# Designing a minibinder against a DUF2528 family protein

This site on a DUF2528 family protein from Gammaproteobacteria poses a mixed chemical problem. Aromatic side chains lie among acidic residues and loop backbone, so a binder has to cover nonpolar surface while leaving the neighboring polar groups with partners or access to water.

Target sequence: MVIKMAKNKFELKIDQDDIYLDLVFEVDDEKFTEEVATEINSFWSNEKRRVAECGGSVVKAALKLYAAECFSLAAFNNFKNEQWVMDQFDWSKDKGVEGFPSFQEAGIVLKKNRQLADRFRHHRVRIGCQ

Starting binder, 79 residues: NELEEHAERFLASARKRIREKRPTTAEEWRQTLRMFGGKFEELLGKLDKSSEVYRELAALYGAIIEAYDRKLAEEAAAQ

Predicted complex (target, then binder):
Amino acid sequence: MVIKMAKNKFELKIDQDDIYLDLVFEVDDEKFTEEVATEINSFWSNEKRRVAECGGSVVKAALKLYAAECFSLAAFNNFKNEQWVMDQFDWSKDKGVEGFPSFQEAGIVLKKNRQLADRFRHHRVRIGCQ
Amino acid sequence: NELEEHAERFLASARKRIREKRPTTAEEWRQTLRMFGGKFEELLGKLDKSSEVYRELAALYGAIIEAYDRKLAEEAAAQ
Repeated sequence: MVIKMAKNKFELKIDQDDIYLDLVFEVDDEKFTEEVATEINSFWSNEKRRVAECGGSVVKAALKLYAAECFSLAAFNNFKNEQWVMDQFDWSKDKGVEGFPSFQEAGIVLKKNRQLADRFRHHRVRIGCQ
Repeated sequence: NELEEHAERFLASARKRIREKRPTTAEEWRQTLRMFGGKFEELLGKLDKSSEVYRELAALYGAIIEAYDRKLAEEAAAQ
């Protein structure tokens, strides 16, 4: 797993063990502050270890949490597009992901979420066709 | 106790969000419950009931539920 953080951009790549993910967030650092990131990390256990794995960055650790949820949503729902994934976090639409502010509130935008959907899709398609 | 330390950090985070968001409508309180409710239930099921953090979590969770119920009743009466 490779995480890269540049000015206003977070990239996470996984290409190993039959798992492929290439994910990009654009991040507004005036909204997605260390304080916000600390709150998100505090919802999930093992936050000290997670932050340490991200070089001490609470921001990277919180974005990794968002990335994992985006991956799961797309994998289990035959990924439709980045906007559909972001919409699942929108609390005002009778949705929302527990422990996560909406993308709009957090100041992040999902720019890319490419993953190996055929592995999950093949399993679900076989069940549905039988 | 690692579980209690985590619970204390979660409690602080939940209090801070409520203080900052200042929910005032039933829908806003419902969102607060949906944001945190599963974690409240998990921690209250795992923590020693005699612990300080258990009592604080239970009190806050109860206060959020009560605030939601109150606002829901007020808005229903105003229709």

All structures and outcomes here are computed, with none measured by experiment. The binder's first helix runs past target Glu35, Glu39 and the stretch from Phe43 to Lys48. Its second helix faces target Phe43 and the loop region from Trp91 to Phe100. Each round mutates the current lead, meaning the best design so far.

Round 1. Binder Arg30→Tyr, on the second helix, replaces an arginine that forms a salt bridge with target Asp94. The predicted interface is about as good as that of the current lead, so the starting design stays. Tyr30 makes no lasting contact with the target, which suggests that the bridge adds little, as is common for charge pairs exposed to water.

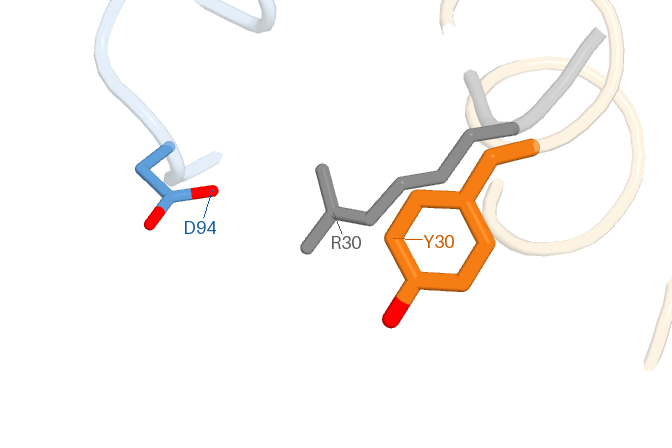
Binder Arg30→Tyr beside target Asp94, with the old side chain in gray, the new one in orange and the target in blue. These views use one predicted model apiece and draw its polar contacts as dashes; some don't hold up in repeat predictions, and the text doesn't count them.

Round 2. Binder Glu27→Met changes a second-helix residue that only grazes target Trp91. The change seems to hurt predicted binding and is dropped. The variant cannot be placed reliably on the target, and so slight an original contact does not explain the loss.

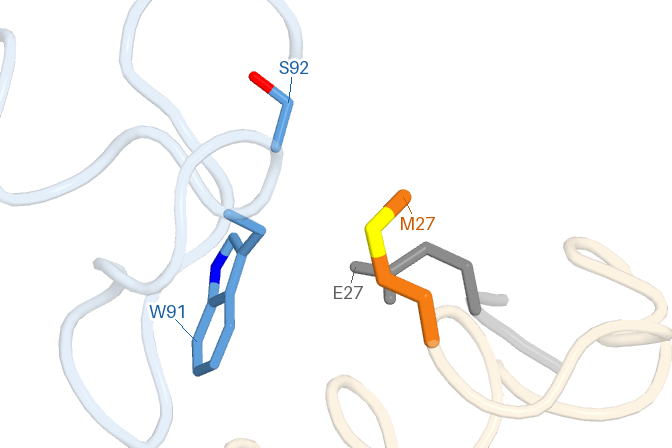
Binder Glu27→Met with target Trp91 and Ser92.

Round 3. Binder Arg30→Asn and Phe36→Tyr alter the partner of target Asp94 and a second-helix ring that rests against target Phe43. Built from the current lead, this variant is predicted to be the stronger binder, and both mutations are carried forward. Asn30 has no persistent target contact, Tyr36 still meets Phe43, and binder Ser13 gains a hydrogen bond to target Ser42. The binder may sit a little differently, but neither mutation can be credited alone.

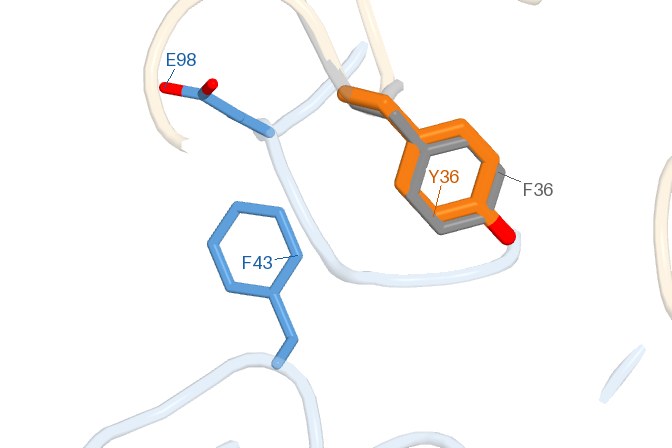
Binder Phe36→Tyr with target Phe43 and Glu98.

Round 4. Binder Arg34→Ile and Met35→His change neighbors on the second helix. Arg34 lies against target Trp91 and hydrogen-bonds to the backbone of target Lys95. Met35 nestles among target Trp91, Gly99 and Phe100, with a backbone-to-backbone hydrogen bond to Gly99. The pair is predicted to be highly unfavorable for binding and is discarded. No dependable arrangement of the complex emerges. Isoleucine's side chain cannot hydrogen-bond and histidine is more polar than methionine, so either could be responsible.

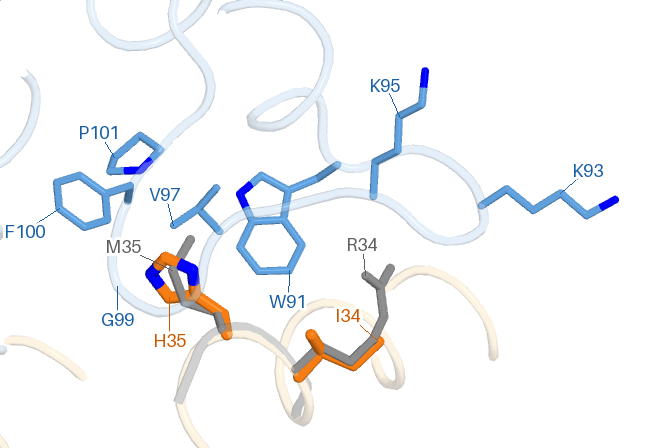
Binder Arg34→Ile and Met35→His, overlaid on the earlier pose, with target residues including Trp91, Lys95, Gly99 and Phe100.

Round 5. Binder Arg34→Tyr and Tyr36→Val replace side chains that touch target Trp91 and Lys95, and target Phe43, respectively. When they are modeled, the complex is greatly destabilized, and the current lead stands. The new contacts are uncertain. A rigid ring may not reproduce arginine's reach, and valine, which also suits helices poorly, may be too short to meet Phe43.

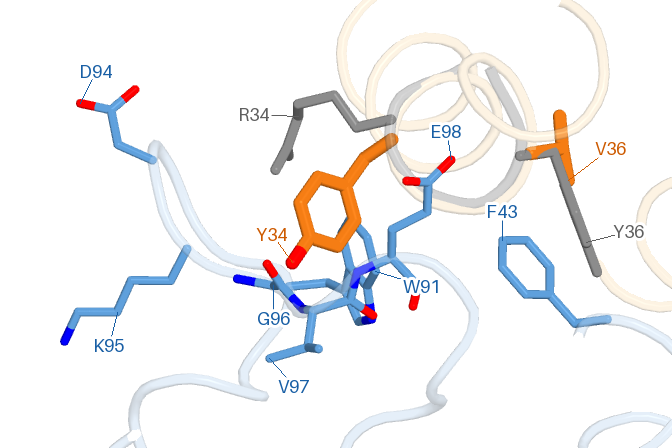
Binder Arg34→Tyr and Tyr36→Val, overlaid on the earlier pose, with target residues including Phe43, Trp91 and Lys95.

Round 6. Binder Arg34→Lys comes with Lys39→His. Arg34 contacts target Trp91 and Lys95, while Lys39, further along the same helix, leans on target Phe43, hydrogen-bonds to its backbone, and uses its own backbone to bond with target Glu98. Following these mutations, the binder is expected to bind far more weakly, and neither is kept. Its position is unresolved. Retaining a positive charge at position 34 is evidently not enough for this pair, though the fault could lie at either site.

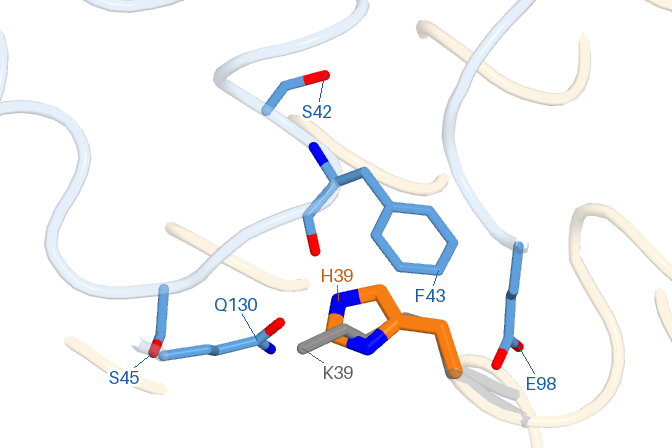
Binder Lys39→His, overlaid on the earlier pose, with target residues including Ser42, Phe43 and Glu98.

Round 7. Binder Ser13→His enlarges a first-helix residue that touches target Glu39 and hydrogen-bonds to both its backbone and target Ser42. The predicted interface is far worse than that of the current lead, so serine stays. The variant finds no convincing placement. Serine's short reach implies a close approach to the target, probably leaving little room for a ring.

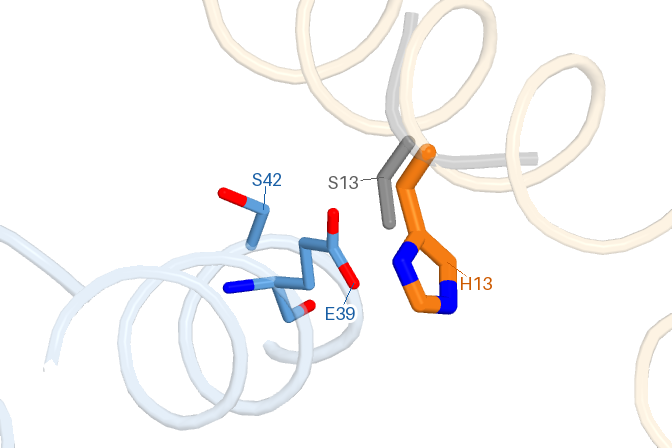
Binder Ser13→His with target Glu39 and Ser42.

Round 8. Binder Phe10→Ser replaces a first-helix ring that sits against target Phe43. The change seems to hurt predicted binding severely and is set aside. There is no trustworthy bound structure to inspect, but a small hydroxyl-bearing side chain presumably cannot supply the broad nonpolar surface that phenylalanine offers to Phe43.

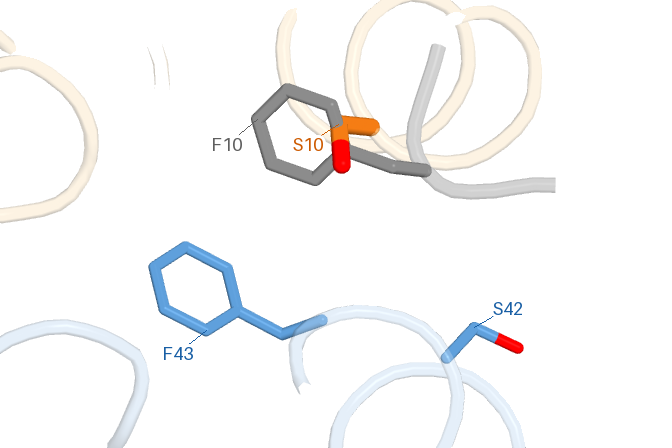
Binder Phe10→Ser with target Ser42 and Phe43.

Round 9. Binder Arg9→Gln is paired with Tyr36→Ala. Arg9, on the first helix, touches and forms a salt bridge with target Glu47 while lying near the like charge of target Lys48, and Tyr36 contacts target Phe43. Compared with the current lead, the variant is predicted to be much the weaker binder and is not adopted. Its contacts cannot be assigned. Losing the bridge, the ring or both may outweigh any relief from charge repulsion.

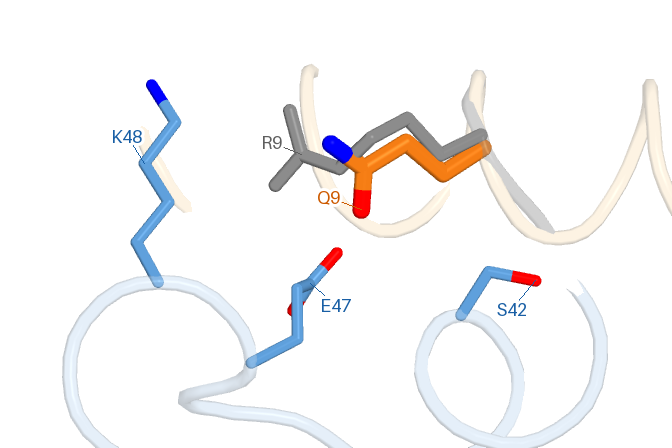
Binder Arg9→Gln, overlaid on the earlier pose, with target Ser42, Glu47 and Lys48.

Round 10. Binder Arg34→His changes only the residue spanning target Trp91 and the Lys95 backbone. It is computed to be strongly unfavorable for binding, and arginine stays. Although the bound geometry is unclear, this round shows that a mutation at position 34 can cause a large loss by itself. Histidine is shorter and mostly uncharged, so it probably cannot both lie along the tryptophan and reach the loop backbone.

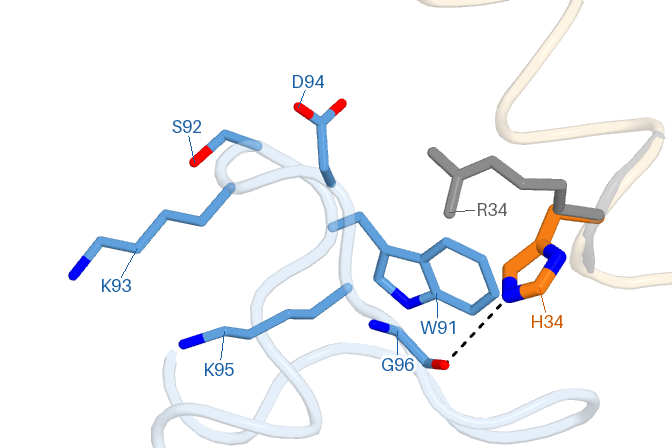
Binder Arg34→His with the target loop from Trp91 to Gly96.

Round 11. Binder Glu42→Gln neutralizes a second-helix residue that has no consistent target contact. When it is modeled, the complex is essentially unaffected, and the current lead is retained. Gln42 likewise finds no regular partner, suggesting that this charge matters little to the interface.

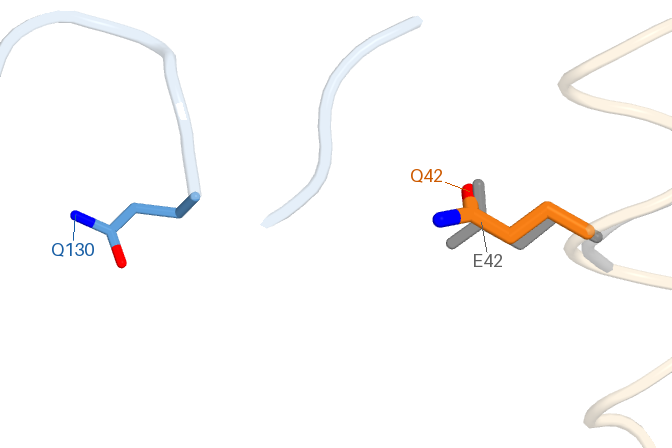
Binder Glu42→Gln with target Gln130.

Round 12. Binder Phe10→His substitutes a different ring for the one touching target Phe43. Following this mutation, the binder is predicted to bind much more weakly, so phenylalanine remains. No clear binding mode appears. Taken with the serine result, this suggests that position 10 needs a large hydrophobic surface, which a smaller, polar ring does not provide.

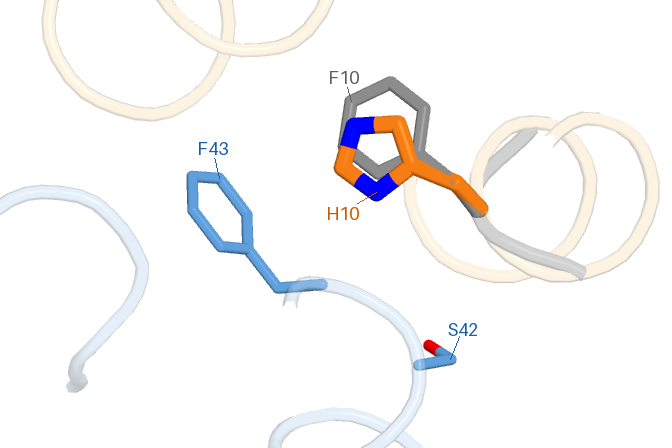
Binder Phe10→His, overlaid on the earlier pose, with target Ser42 and Phe43.

Round 13. Binder Met35→Gln puts an amide in place of the thioether side chain lying among target Trp91, Gly99 and Phe100. The computed interface is much poorer than that of the current lead, and the mutation is dropped. The variant has no reliable placement. Because glutamine is about as long as methionine, the likelier problem is the cost of burying polar atoms among aromatic rings.

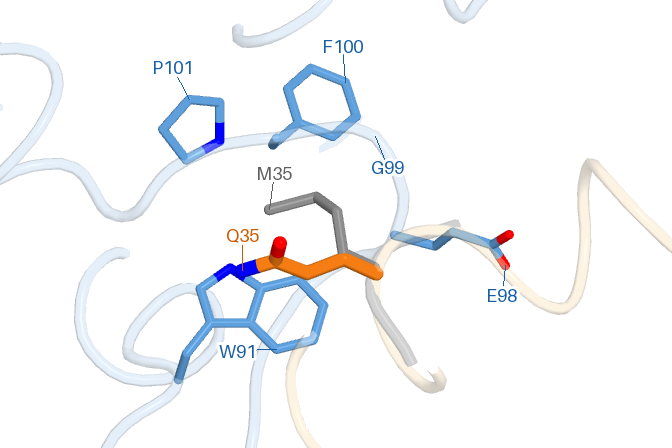
Binder Met35→Gln with target Trp91 and Glu98 through Pro101.

Round 14. Binder His6→Leu and Arg17→Asp both fall on the first helix. His6 rests against target Trp44 and Ser45 and hydrogen-bonds to target Glu47, while Arg17 forms a salt bridge with target Glu105. Together they seem to hurt predicted binding badly, and neither is kept. The resulting geometry is uncertain. Leucine cannot make histidine's hydrogen bond and aspartate could repel Glu105, but their effects cannot be separated.

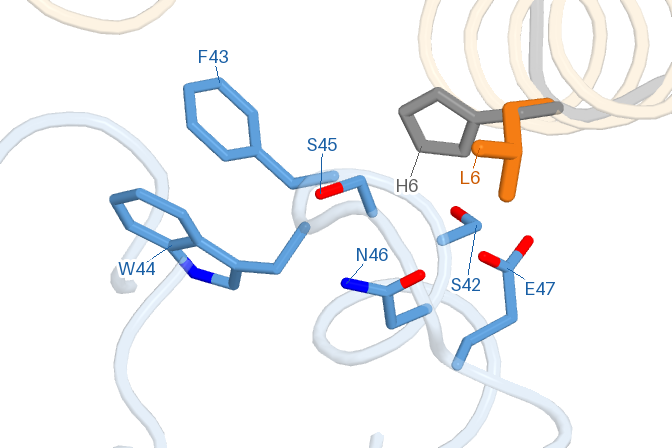
Binder His6→Leu, overlaid on the earlier pose, with target Ser42 through Glu47.

Round 15. Binder Ser13→Tyr replaces the small residue bonded to target Ser42 and the Glu39 backbone. Made from the current lead, this variant is expected to be by far the weaker binder and is rejected. It too cannot be positioned with confidence. Tyrosine retains a hydroxyl but holds it much farther out, so crowding would account for both this result and the histidine one.

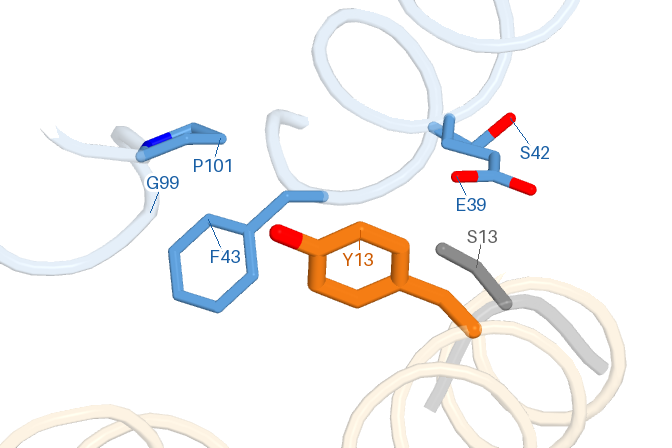
Binder Ser13→Tyr with target residues including Glu39, Ser42 and Phe43.

Round 16. Binder His6→Asn alters the residue touching target Trp44, Ser45 and Glu47. The mutation is predicted to be very unfavorable for binding, so histidine stays. Asn6 trades those contacts for a hydrogen bond to the backbone of target Ser42. Binder Ser13 also loses its bonds to target Glu39 and Ser42, while binder Glu20 is no longer close to the like charge of Glu39. The histidine ring may therefore help seat the whole first helix.

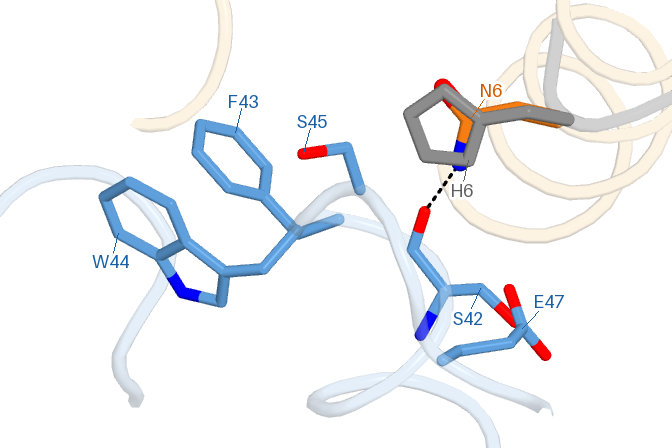
Binder His6→Asn with target Ser42, Phe43, Trp44, Ser45 and Glu47.

Round 17. Binder Met35→Tyr replaces the flexible side chain lying against target Trp91, Gly99 and Phe100. When it is modeled, the complex is greatly stabilized, and the variant becomes the current lead. Tyr35 keeps those contacts and the backbone-to-backbone bond, reaches target Phe43 and Pro101, and adds a side-chain hydrogen bond to the Gly99 backbone. Binder Ser13 loses its bond to target Ser42, and binder Lys16 its packing against target Glu39. Unlike glutamine or histidine, tyrosine offers a broad, largely nonpolar ring with a polar tip, which probably fills this space well enough to outweigh those losses.

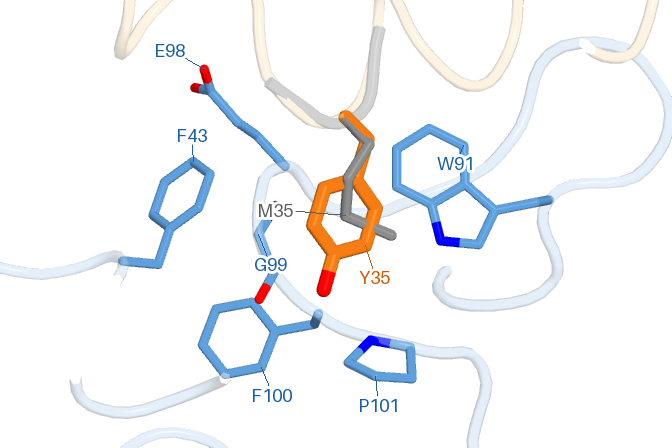
Binder Met35→Tyr with target Phe43, Trp91 and Glu98 through Pro101.

The best design overall carries Arg30→Asn, Met35→Tyr and Phe36→Tyr. It is predicted to bind far better than the starting design, and its interface is modeled with confidence.

Final sequence: NELEEHAERFLASARKRIREKRPTTAEEWNQTLRYYGGKFEELLGKLDKSSEVYRELAALYGAIIEAYDRKLAEEAAAQ

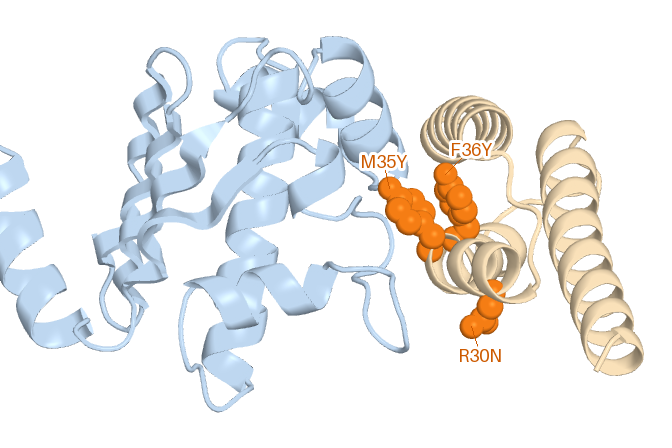
The final complex, with the target in pale blue, the binder in pale orange and the side chains that differ from the start as orange spheres.

The predictions favor a binder that covers target Phe43 and Trp91 while hydrogen-bonding to the nearby backbone. Tyrosine at binder position 35 does both and gives the clearest gain. Around it, the preferred binder residues are a hydrophobic ring at 10, arginine at 34, histidine at 6 and a small serine at 13, each supported by single mutations. A ring at 36, lysine at 39, and arginines at 9 and 17 facing target Glu47 and Glu105 also appear useful, although these were changed only in pairs. Binder positions 30 and 42 tolerate losing their charge.

The predictions argue against bulky rings at binder position 13, smaller polar side chains at 10, an amide at 6 or 35, and shorter replacements for Arg34. Methionine at 27 is also disfavored, for reasons the contacts leave open. Across this site, polar groups seem to serve best when they find a partner without giving up the packing against the target's aromatic rings.